Student: We have a target, a PASTA domain-containing protein from Paenibacillus sp. Soil787, and a nanobody modelled against it, each numbered sequentially from its first residue.
Target sequence: MPTVTPVTVAAHTLLPSLKIVDNYGVEYTDAELVRYADLLGVQYVVTDVKGGTVTVNADRTVKIGAGVTEFNIKAIANGKSVTTLVN
Starting nanobody: QVQLVESGGGLVQPGGSLRLSCAASGFTSKLKNVYWVRQAPGKGPEWLSHMNRDGSSTKYTDSVKGRFTISRDNAKNTLYLQMNSLKPDDTAVYYCVASLITGVIYFYWGQGTQVTVSS

Backbone model:
């Protein structure tokens, strides 16, 4: 999706949630991942940007610059990851 | 059979200290990431602290930073939480939690130990 003006969004909204379960059979939500992202070591990595710049901020927001048409974003925590193409 | 067993909880006056222990047994590999989590009456779980496998990285939530210290003894397969300057708001059940290597991120919770801070 080409952008006309810069947009800043929360990174977790750009890709599927990491799957987390516990020994009580509970599957954890995006809200819990966001709330405890620092403790869980959640990182976001952007690659393959076309048409502009994409910046991952320290607060885990993503600034999508004007003219960007696509990029890959990867979420990493506890040695597991998910990746998606944003277009 | 996997077990995480917390101990060291009890009743303490405000300003006091406690050291919690978490003994791990039955795991087929070394624990990777370990955490302390507490749940106060009528509240949801609050994740307090994290330590990585070799102890080189520790992290704390703001409510306990400077007062609580996570540590581990890999020879004893034991995790610790040193709790200083305790406040009534620290009253909760305290759990140790470990992440395991599986097809997904898997958190194994212990049974918990009660900490009560009251004058």
């Amino acid at each position: 999706m080409p952008t006309v003006t810069p947009v800043t969004v929360a990174a977790h909204t750009l890709l599927p949630s990491l799957k987390i379960v516990d020994n009580y059979g509970v599957e954890y939500t995006d809200a819990e991942l966001v709330r405890y992202a620092d403790l869980l070591g959640v990182q976001y990595v952007v690659t393959d940007v076309k048409g502009g710049t994409v910046t991952v901020n320290a607060d885990r927001t993503v600034k999508i610059g004007a003219g960007v048409t696509e990029f890959n974003i990867k979420a990493i925590a506890n040695g597991k990851s998910v990746t998606t193409l944003v277009n | 059979q996997v077990q995480l067993v917390e101990s060291g909880g009890g009743l303490v006056q405000p300003g006091g200290s406690l050291r919690l222990s978490c003994a791990a047994s039955g795991f087929t590999s070394k624990l990777k990431n370990v955490y302390w989590v507490r749940q106060a009456p009528g509240k949801g779980p609050e994740w307090l602290s994290h330590m990585n496998r070799d102890g080189s990285s520790t992290k704390y939530t703001d409510s306990v930073k400077g007062r609580f210290t996570i540590s581990r003894d890999n020879a004893k397969n034991t995790l610790y939480l040193q709790m200083n300057s305790l406040k009534p708001d620290d009253t909760a059940v305290y759990y140790c939690v470990a992440s395991l290597i599986t097809g997904v991120i898997y958190f194994y919770w212990g049974q918990g130990t009660q900490v009560t801070v009251s004058s």
Which surface of the target does the nanobody cover?

Tutor: A mostly greasy one with polar edges. One part is the strand I20 to D22, running into the loop at N23 and Y24. Beside it lies a helix offering L33, Y36, L39 and L40. The rest is A75 to A77 and K80 to V82, two strand segments joined by a turn at N78 and G79. The binder's third loop (CDR3) does most of the work: I105 and F107 pair backbone to backbone with the target's K19, V21 and N23. Everything we discuss here, structures and outcomes alike, is a computer prediction, and none of it has been measured in a laboratory.

Student: The first swap is G103→L, in CDR3. G103 has no side chain and only brushes the target's K80. What does leucine do?

Tutor: The variant is far inferior by the score, and the model no longer settles on a trustworthy pose. Leucine brings bulk where there was none, and this spot may not have room for it.

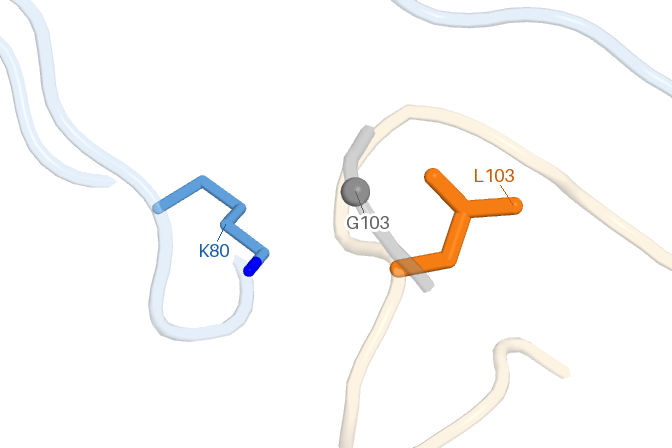
Close-up of G103→L, the variant laid onto the earlier design's pose, with the old side chain gray, the new one orange and the target's K80 blue. These views use one predicted model apiece and draw its polar contacts as dashes; some don't hold up in repeat predictions, and the text doesn't count them.

Student: Next is R53→F in CDR2, starting from the same design. R53 has no steady contact with the target.

Tutor: By the score this one is inferior, though not drastically, and its placement is uncertain. The old contacts don't explain the drop, since R53 had none to lose.

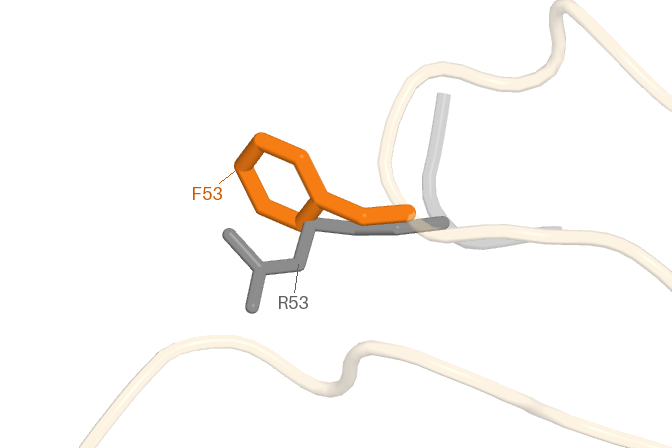
Close-up of R53→F, with no target residue close enough to be drawn.

Student: Then Y106→G in CDR3. Y106 lies against V21, D22 and N23 of the target.

Tutor: Far inferior by the score, with no dependable pose. Glycine removes the whole aromatic side chain, so the likely cost is the contact it made with that strand.

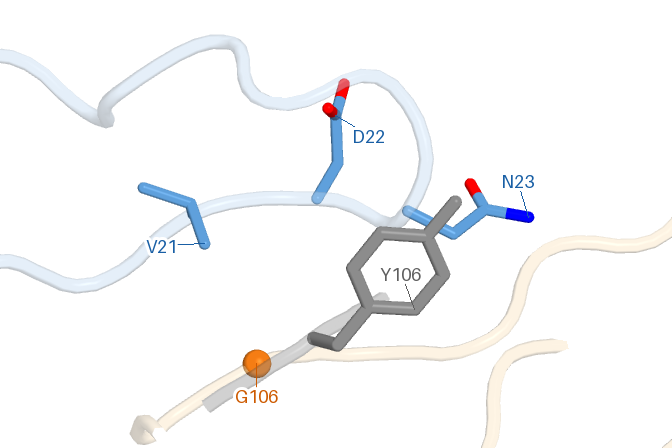
Close-up of Y106→G, with target residues V21, D22 and N23.

Student: What about T102→V? The backbone of T102 hydrogen-bonds to the target's K80.

Tutor: That variant is inferior by the score, and its pose can't be trusted. The contacts don't say why: valine has a backbone too, so that bond isn't ruled out by the swap.

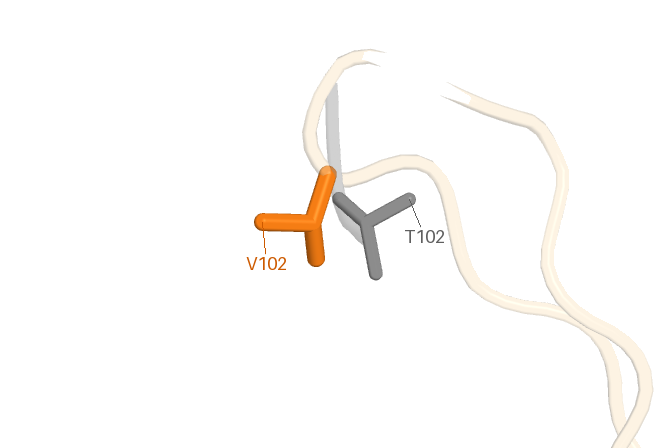
Close-up of T102→V, the variant laid onto the earlier design's pose, with no target residue close enough to be drawn.

Student: Now F107→A. F107 sits on the target's I20, Y28 and L40, while its backbone pairs with V21 and N23.

Tutor: The score puts it far inferior, and the complex loses its confident placement. Alanine is greasy but small, so it probably leaves much of that greasy patch uncovered.

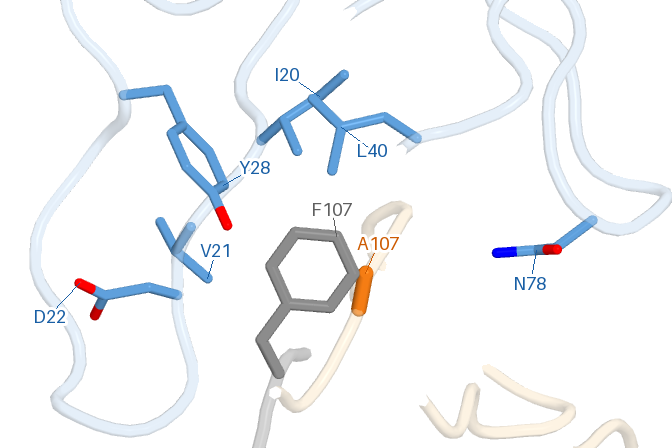
Close-up of F107→A, with target residues I20, V21, D22, Y28, L40 and N78.

Student: And F107→D, at the same position in the same working design?

Tutor: Also far inferior by the score, again without a reliable pose. Aspartate is both smaller and negatively charged, a poor match for I20 and L40.

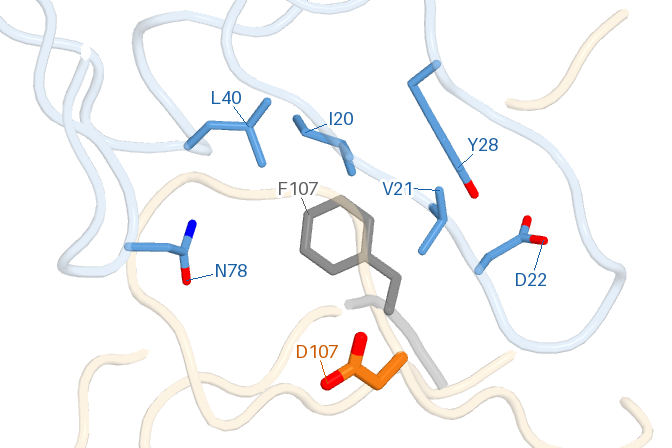
Close-up of F107→D, the variant laid onto the earlier design's pose, with target residues I20, V21, D22, Y28, L40 and N78.

Student: Here three swaps come together: S57→T, L100→V and F107→L. S57 and L100 have no steady target contact, and F107 is as before.

Tutor: This variant is level with the working design by the score, so nothing is carried forward. L107 touches I20, D22 and Y28 and keeps the backbone pairing, but not F107's contact with L40. T57 and V100 still touch nothing steadily. Elsewhere the binder's Y35 trades its hydrogen bond to N78 for one to the backbone of L39. Leucine seems to be tolerated at 107, at least in this company.

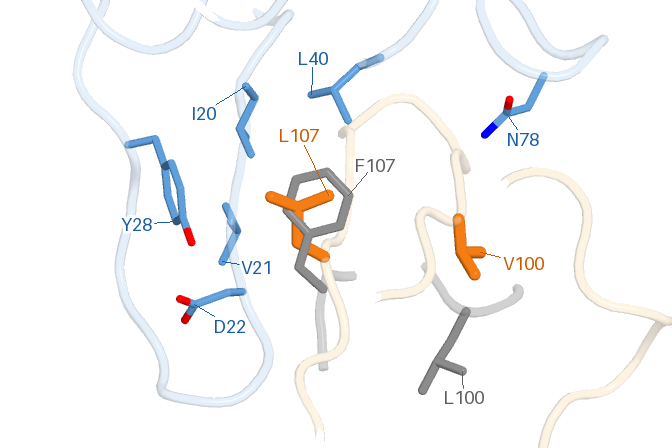
Close-up of F107→L and L100→V, with target residues I20, V21, D22, Y28, L40 and N78.

Student: Another trio: K59→N, F107→N and Y108→D. K59 hydrogen-bonds to the backbone of the target's D38 and touches L39; Y108 rests on N23.

Tutor: Far inferior by the score, and no pose stands out. A polar asparagine at 107 suits the greasy patch badly, but with three swaps at once the blame can't be assigned.

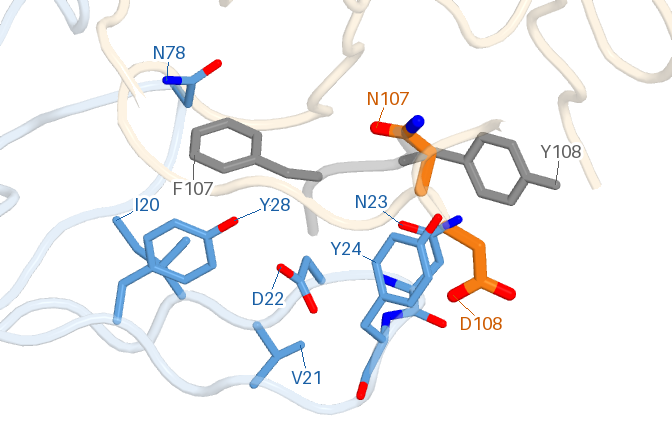
Close-up of F107→N and Y108→D, the variant laid onto the earlier design's pose, with target residues I20, V21, D22, N23, Y24, Y28 and N78.

Student: Next, Y35→S, I105→T and Y108→L. Y35 touches L40 and hydrogen-bonds to N78. I105 packs among I20, A77, N78 and K80, and its backbone pairs with K19 and V21.

Tutor: This trio is far inferior by the score, and the model can't place it convincingly. Serine and threonine are smaller and more polar than what they replace, which may thin the greasy contact, though no single swap is isolated.

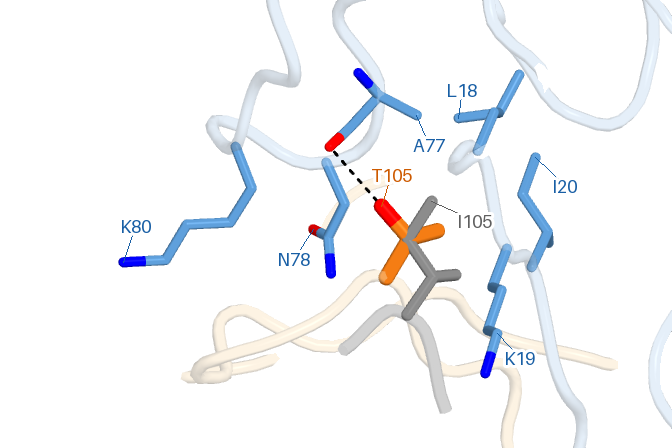
Close-up of I105→T, with target residues L18, K19, I20, A77, N78 and K80.

Student: Back to a single swap, F107→I. Isoleucine is greasy too, so does it hold on to I20, Y28 and L40?

Tutor: Not in any pose the model trusts, and the score has it far inferior. Greasiness alone evidently isn't enough at 107. Isoleucine branches next to the backbone, so its shape may matter, but the contacts don't settle it.

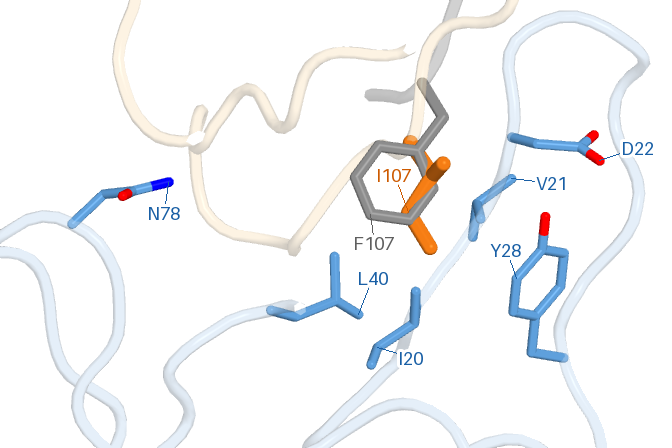
Close-up of F107→I, with target residues I20, V21, D22, Y28, L40 and N78.

Student: Now L31→D, R53→F and I101→F together. None of the three old residues has a steady target contact.

Tutor: By the score this variant is far superior, so all three swaps carry forward into a new working design. F101 reaches L18, A75, I76, A77, K80, S81 and V82, and F53 now lies on N78 and G79. D31 only grazes N78. The whole pose shifts, and Y35 and W47 of the binder now rest on L39. A large aromatic ring on that greasy strand surface is a plausible reason, but the swaps aren't separated, and R53→F alone was inferior in the starting design.

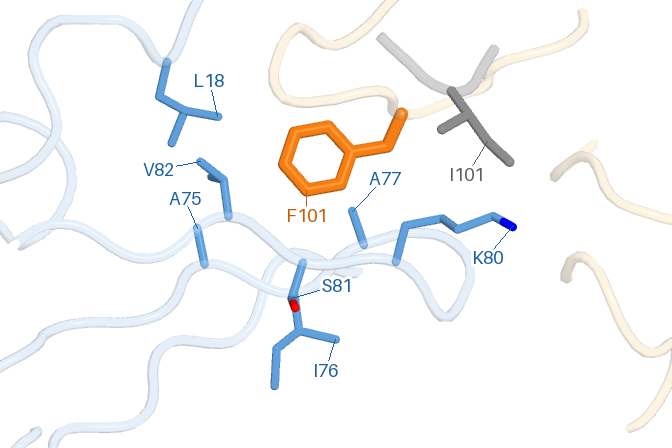
Close-up of I101→F, the old binder laid onto the new pose, with target residues L18, A75, I76, A77, K80, S81 and V82.

Student: From that new design, D31→S, N33→D and F53→Y. N33 hydrogen-bonds to N78 and to the backbone of L40, while D31 and F53 are as you just described.

Tutor: Far inferior by the score. Y53 still covers N78 and G79, S31 touches nothing steadily, and D33 leans on N78 but makes neither of N33's hydrogen bonds. Losing those bonds may be the main cost, though the three swaps came together.

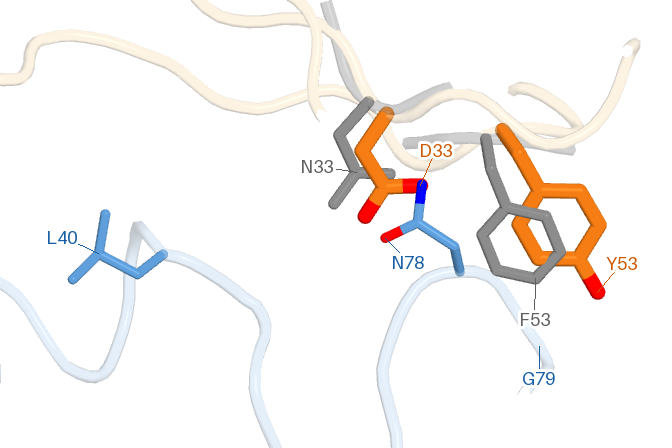
Close-up of F53→Y and N33→D, with target residues L40, N78 and G79.

Student: S99→R is next. In the working design, the backbone of S99 hydrogen-bonds to N78.

Tutor: It is far inferior by the score, and confidence in the pose disappears. Arginine is long and charged, probably too much for a spot that holds a small serine.

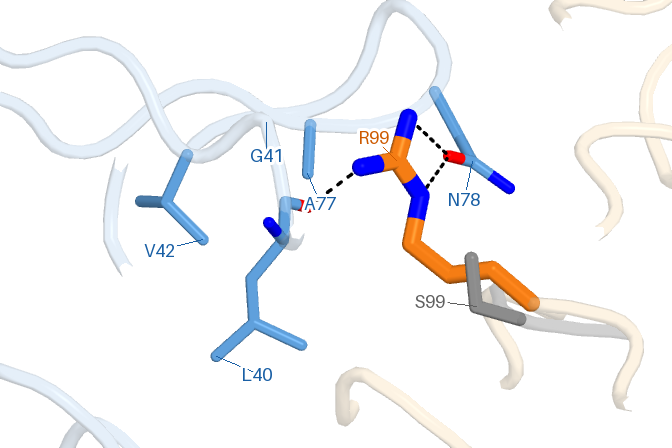
Close-up of S99→R, with target residues L40, G41, V42, A77 and N78.

Student: Then N33→Y, F101→W and Y108→N, replacing the N33 hydrogen bonds, F101's broad greasy contact and Y108's contact with N23.

Tutor: The score places this variant far inferior. Y33 touches N78 without a hydrogen bond, and N108 both touches and hydrogen-bonds to N23. W101 keeps L18, A77, K80 and V82 but drops A75, I76 and S81, and F53 lets go of N78 and G79. Tryptophan's larger ring may fit this surface less well, but the other swaps muddy that reading.

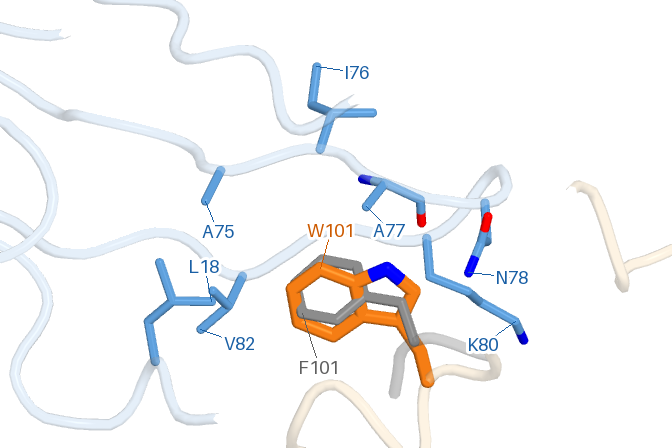
Close-up of F101→W, with target residues L18, A75, I76, A77, N78, K80 and V82.

Student: What of S99→H, G103→V and I105→W? G103 now grazes S17, L18 and V82, and I105 packs on L18, I20 and L40 while its backbone pairs with K19 and V21.

Tutor: Far inferior by the score, with the binder's position left unclear. All three new side chains are larger than the old ones, so crowding is a fair guess, without saying which one matters most.

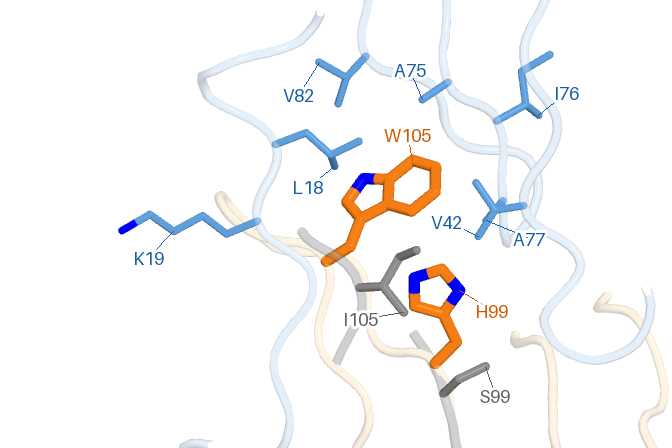
Close-up of I105→W and S99→H, with target residues L18, K19, V42, A75, I76, A77 and V82.

Student: Now F101→W with Y106→G and Y108→G. Y106 touches V21 in this design, and Y108 still rests on N23.

Tutor: By the score it is far inferior, and the model offers no firm pose. Two aromatic side chains vanish at once, which probably weakens the hold on the V21 to N23 stretch; the tryptophan's share is unknown.

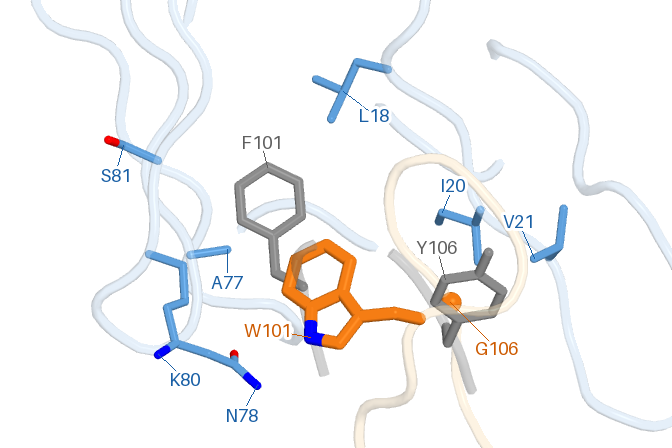
Close-up of F101→W and Y106→G, the variant laid onto the earlier design's pose, with target residues L18, I20, V21, A77, N78, K80 and S81.

Student: S99→D, alone this time. Could aspartate keep the link to N78?

Tutor: It does hydrogen-bond to N78, though no longer through its backbone, yet the variant is far inferior by the score. Y35 loses its hydrogen bond to the backbone of L39, and F101 loses L18 and I76. The added negative charge may be unwelcome here.

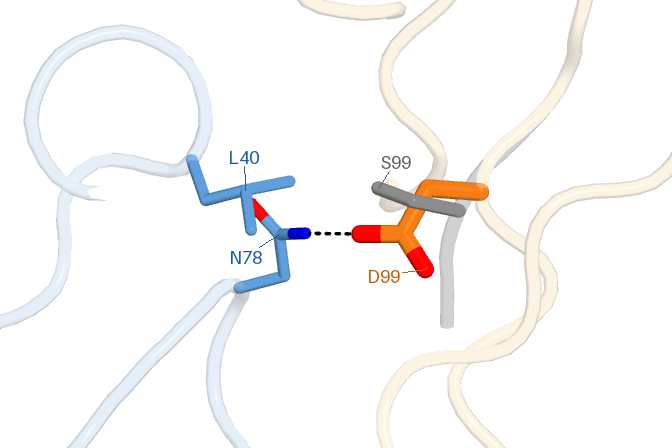
Close-up of S99→D, with target residues L40 and N78.

Student: Another trio, then: S99→G, F101→W and V104→L. V104 touches K19, and the other two are as before.

Tutor: Far inferior by the score. L104 keeps K19, but G99 has no steady contact and W101 holds only A77 and K80. The shrunken contact at 101 is a likely part of the loss, though not one we can isolate.

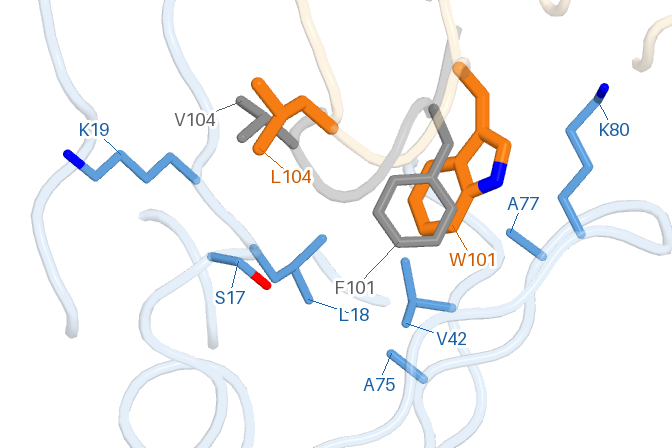
Close-up of F101→W and V104→L, with target residues S17, L18, K19, V42, A75, A77 and K80.

Student: And F107→L by itself, in the working design? There F107 touches I20, D22, Y28 and L40, with its backbone paired to V21 and N23.

Tutor: This variant is superior by the score, a plain gain, so L107 is carried forward. It keeps I20, D22, Y28 and the backbone pairing. It gives up L40, which Y35 picks up, while W109 loses Y24. Leucine is greasy and smaller than phenylalanine, which may ease the fit, but the contacts alone don't prove it.

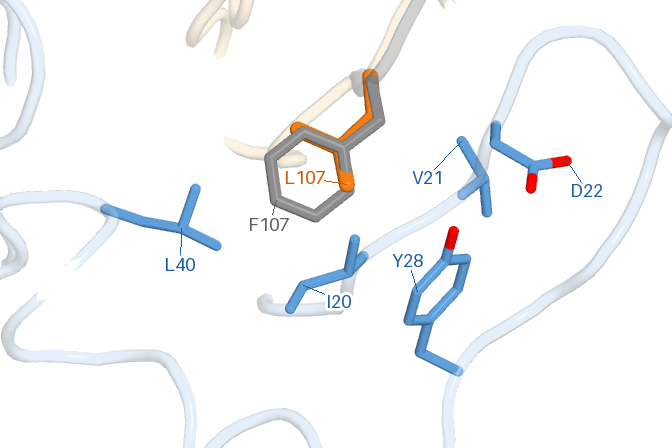
Close-up of F107→L, with target residues I20, V21, D22, Y28 and L40.

Student: So which design ends up best?

Tutor: That last one. It carries L31→D, R53→F, I101→F and F107→L, and it is far superior to the starting design by the score, with a confidently predicted interface.
Final nanobody: QVQLVESGGGLVQPGGSLRLSCAASGFTSKDKNVYWVRQAPGKGPEWLSHMNFDGSSTKYTDSVKGRFTISRDNAKNTLYLQMNSLKPDDTAVYYCVASLFTGVIYLYWGQGTQVTVSS

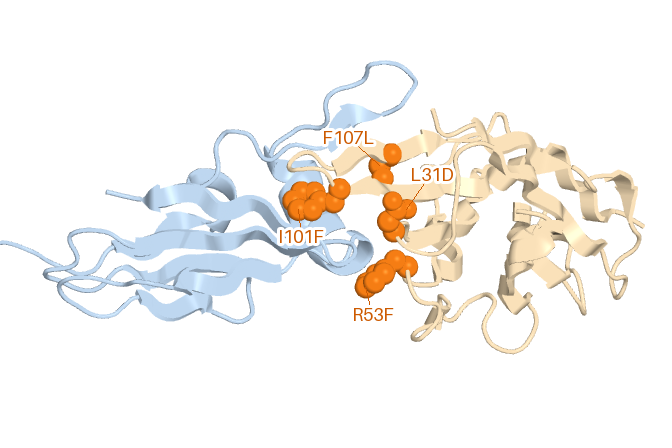
The whole final complex, with the target pale blue, the binder pale orange and the side chains that differ from the start shown as orange spheres.

Student: What does this target want from a binder, then?

Tutor: The predictions favor a CDR3 that pairs its backbone with K19, V21 and N23 and sets greasy side chains on either side. At 107 they favor leucine, with phenylalanine workable; alanine, aspartate and isoleucine each fare far worse alone, and asparagine does in a trio. At 101 they favor phenylalanine, spread over L18, A75 to A77 and K80 to V82. Tryptophan there is far inferior every time, but always alongside other swaps.

Student: And the smaller or more polar positions?

Tutor: Keep serine at 99, by N78: arginine and aspartate each fail alone, and histidine and glycine fail in company. Keep glycine at 103, since leucine fails alone and valine in a trio. Y106 should stay aromatic rather than become glycine, and T102 is better left alone than made valine. N33, which hydrogen-bonds to N78, looks worth keeping, as do Y35 and I105, though they were changed only in groups. An aromatic at 53 can cover N78 and G79, but its value seems to depend on the rest of the design. Above all, the predictions warn against charge or lost bulk at 107, and against added bulk at 99 and 103.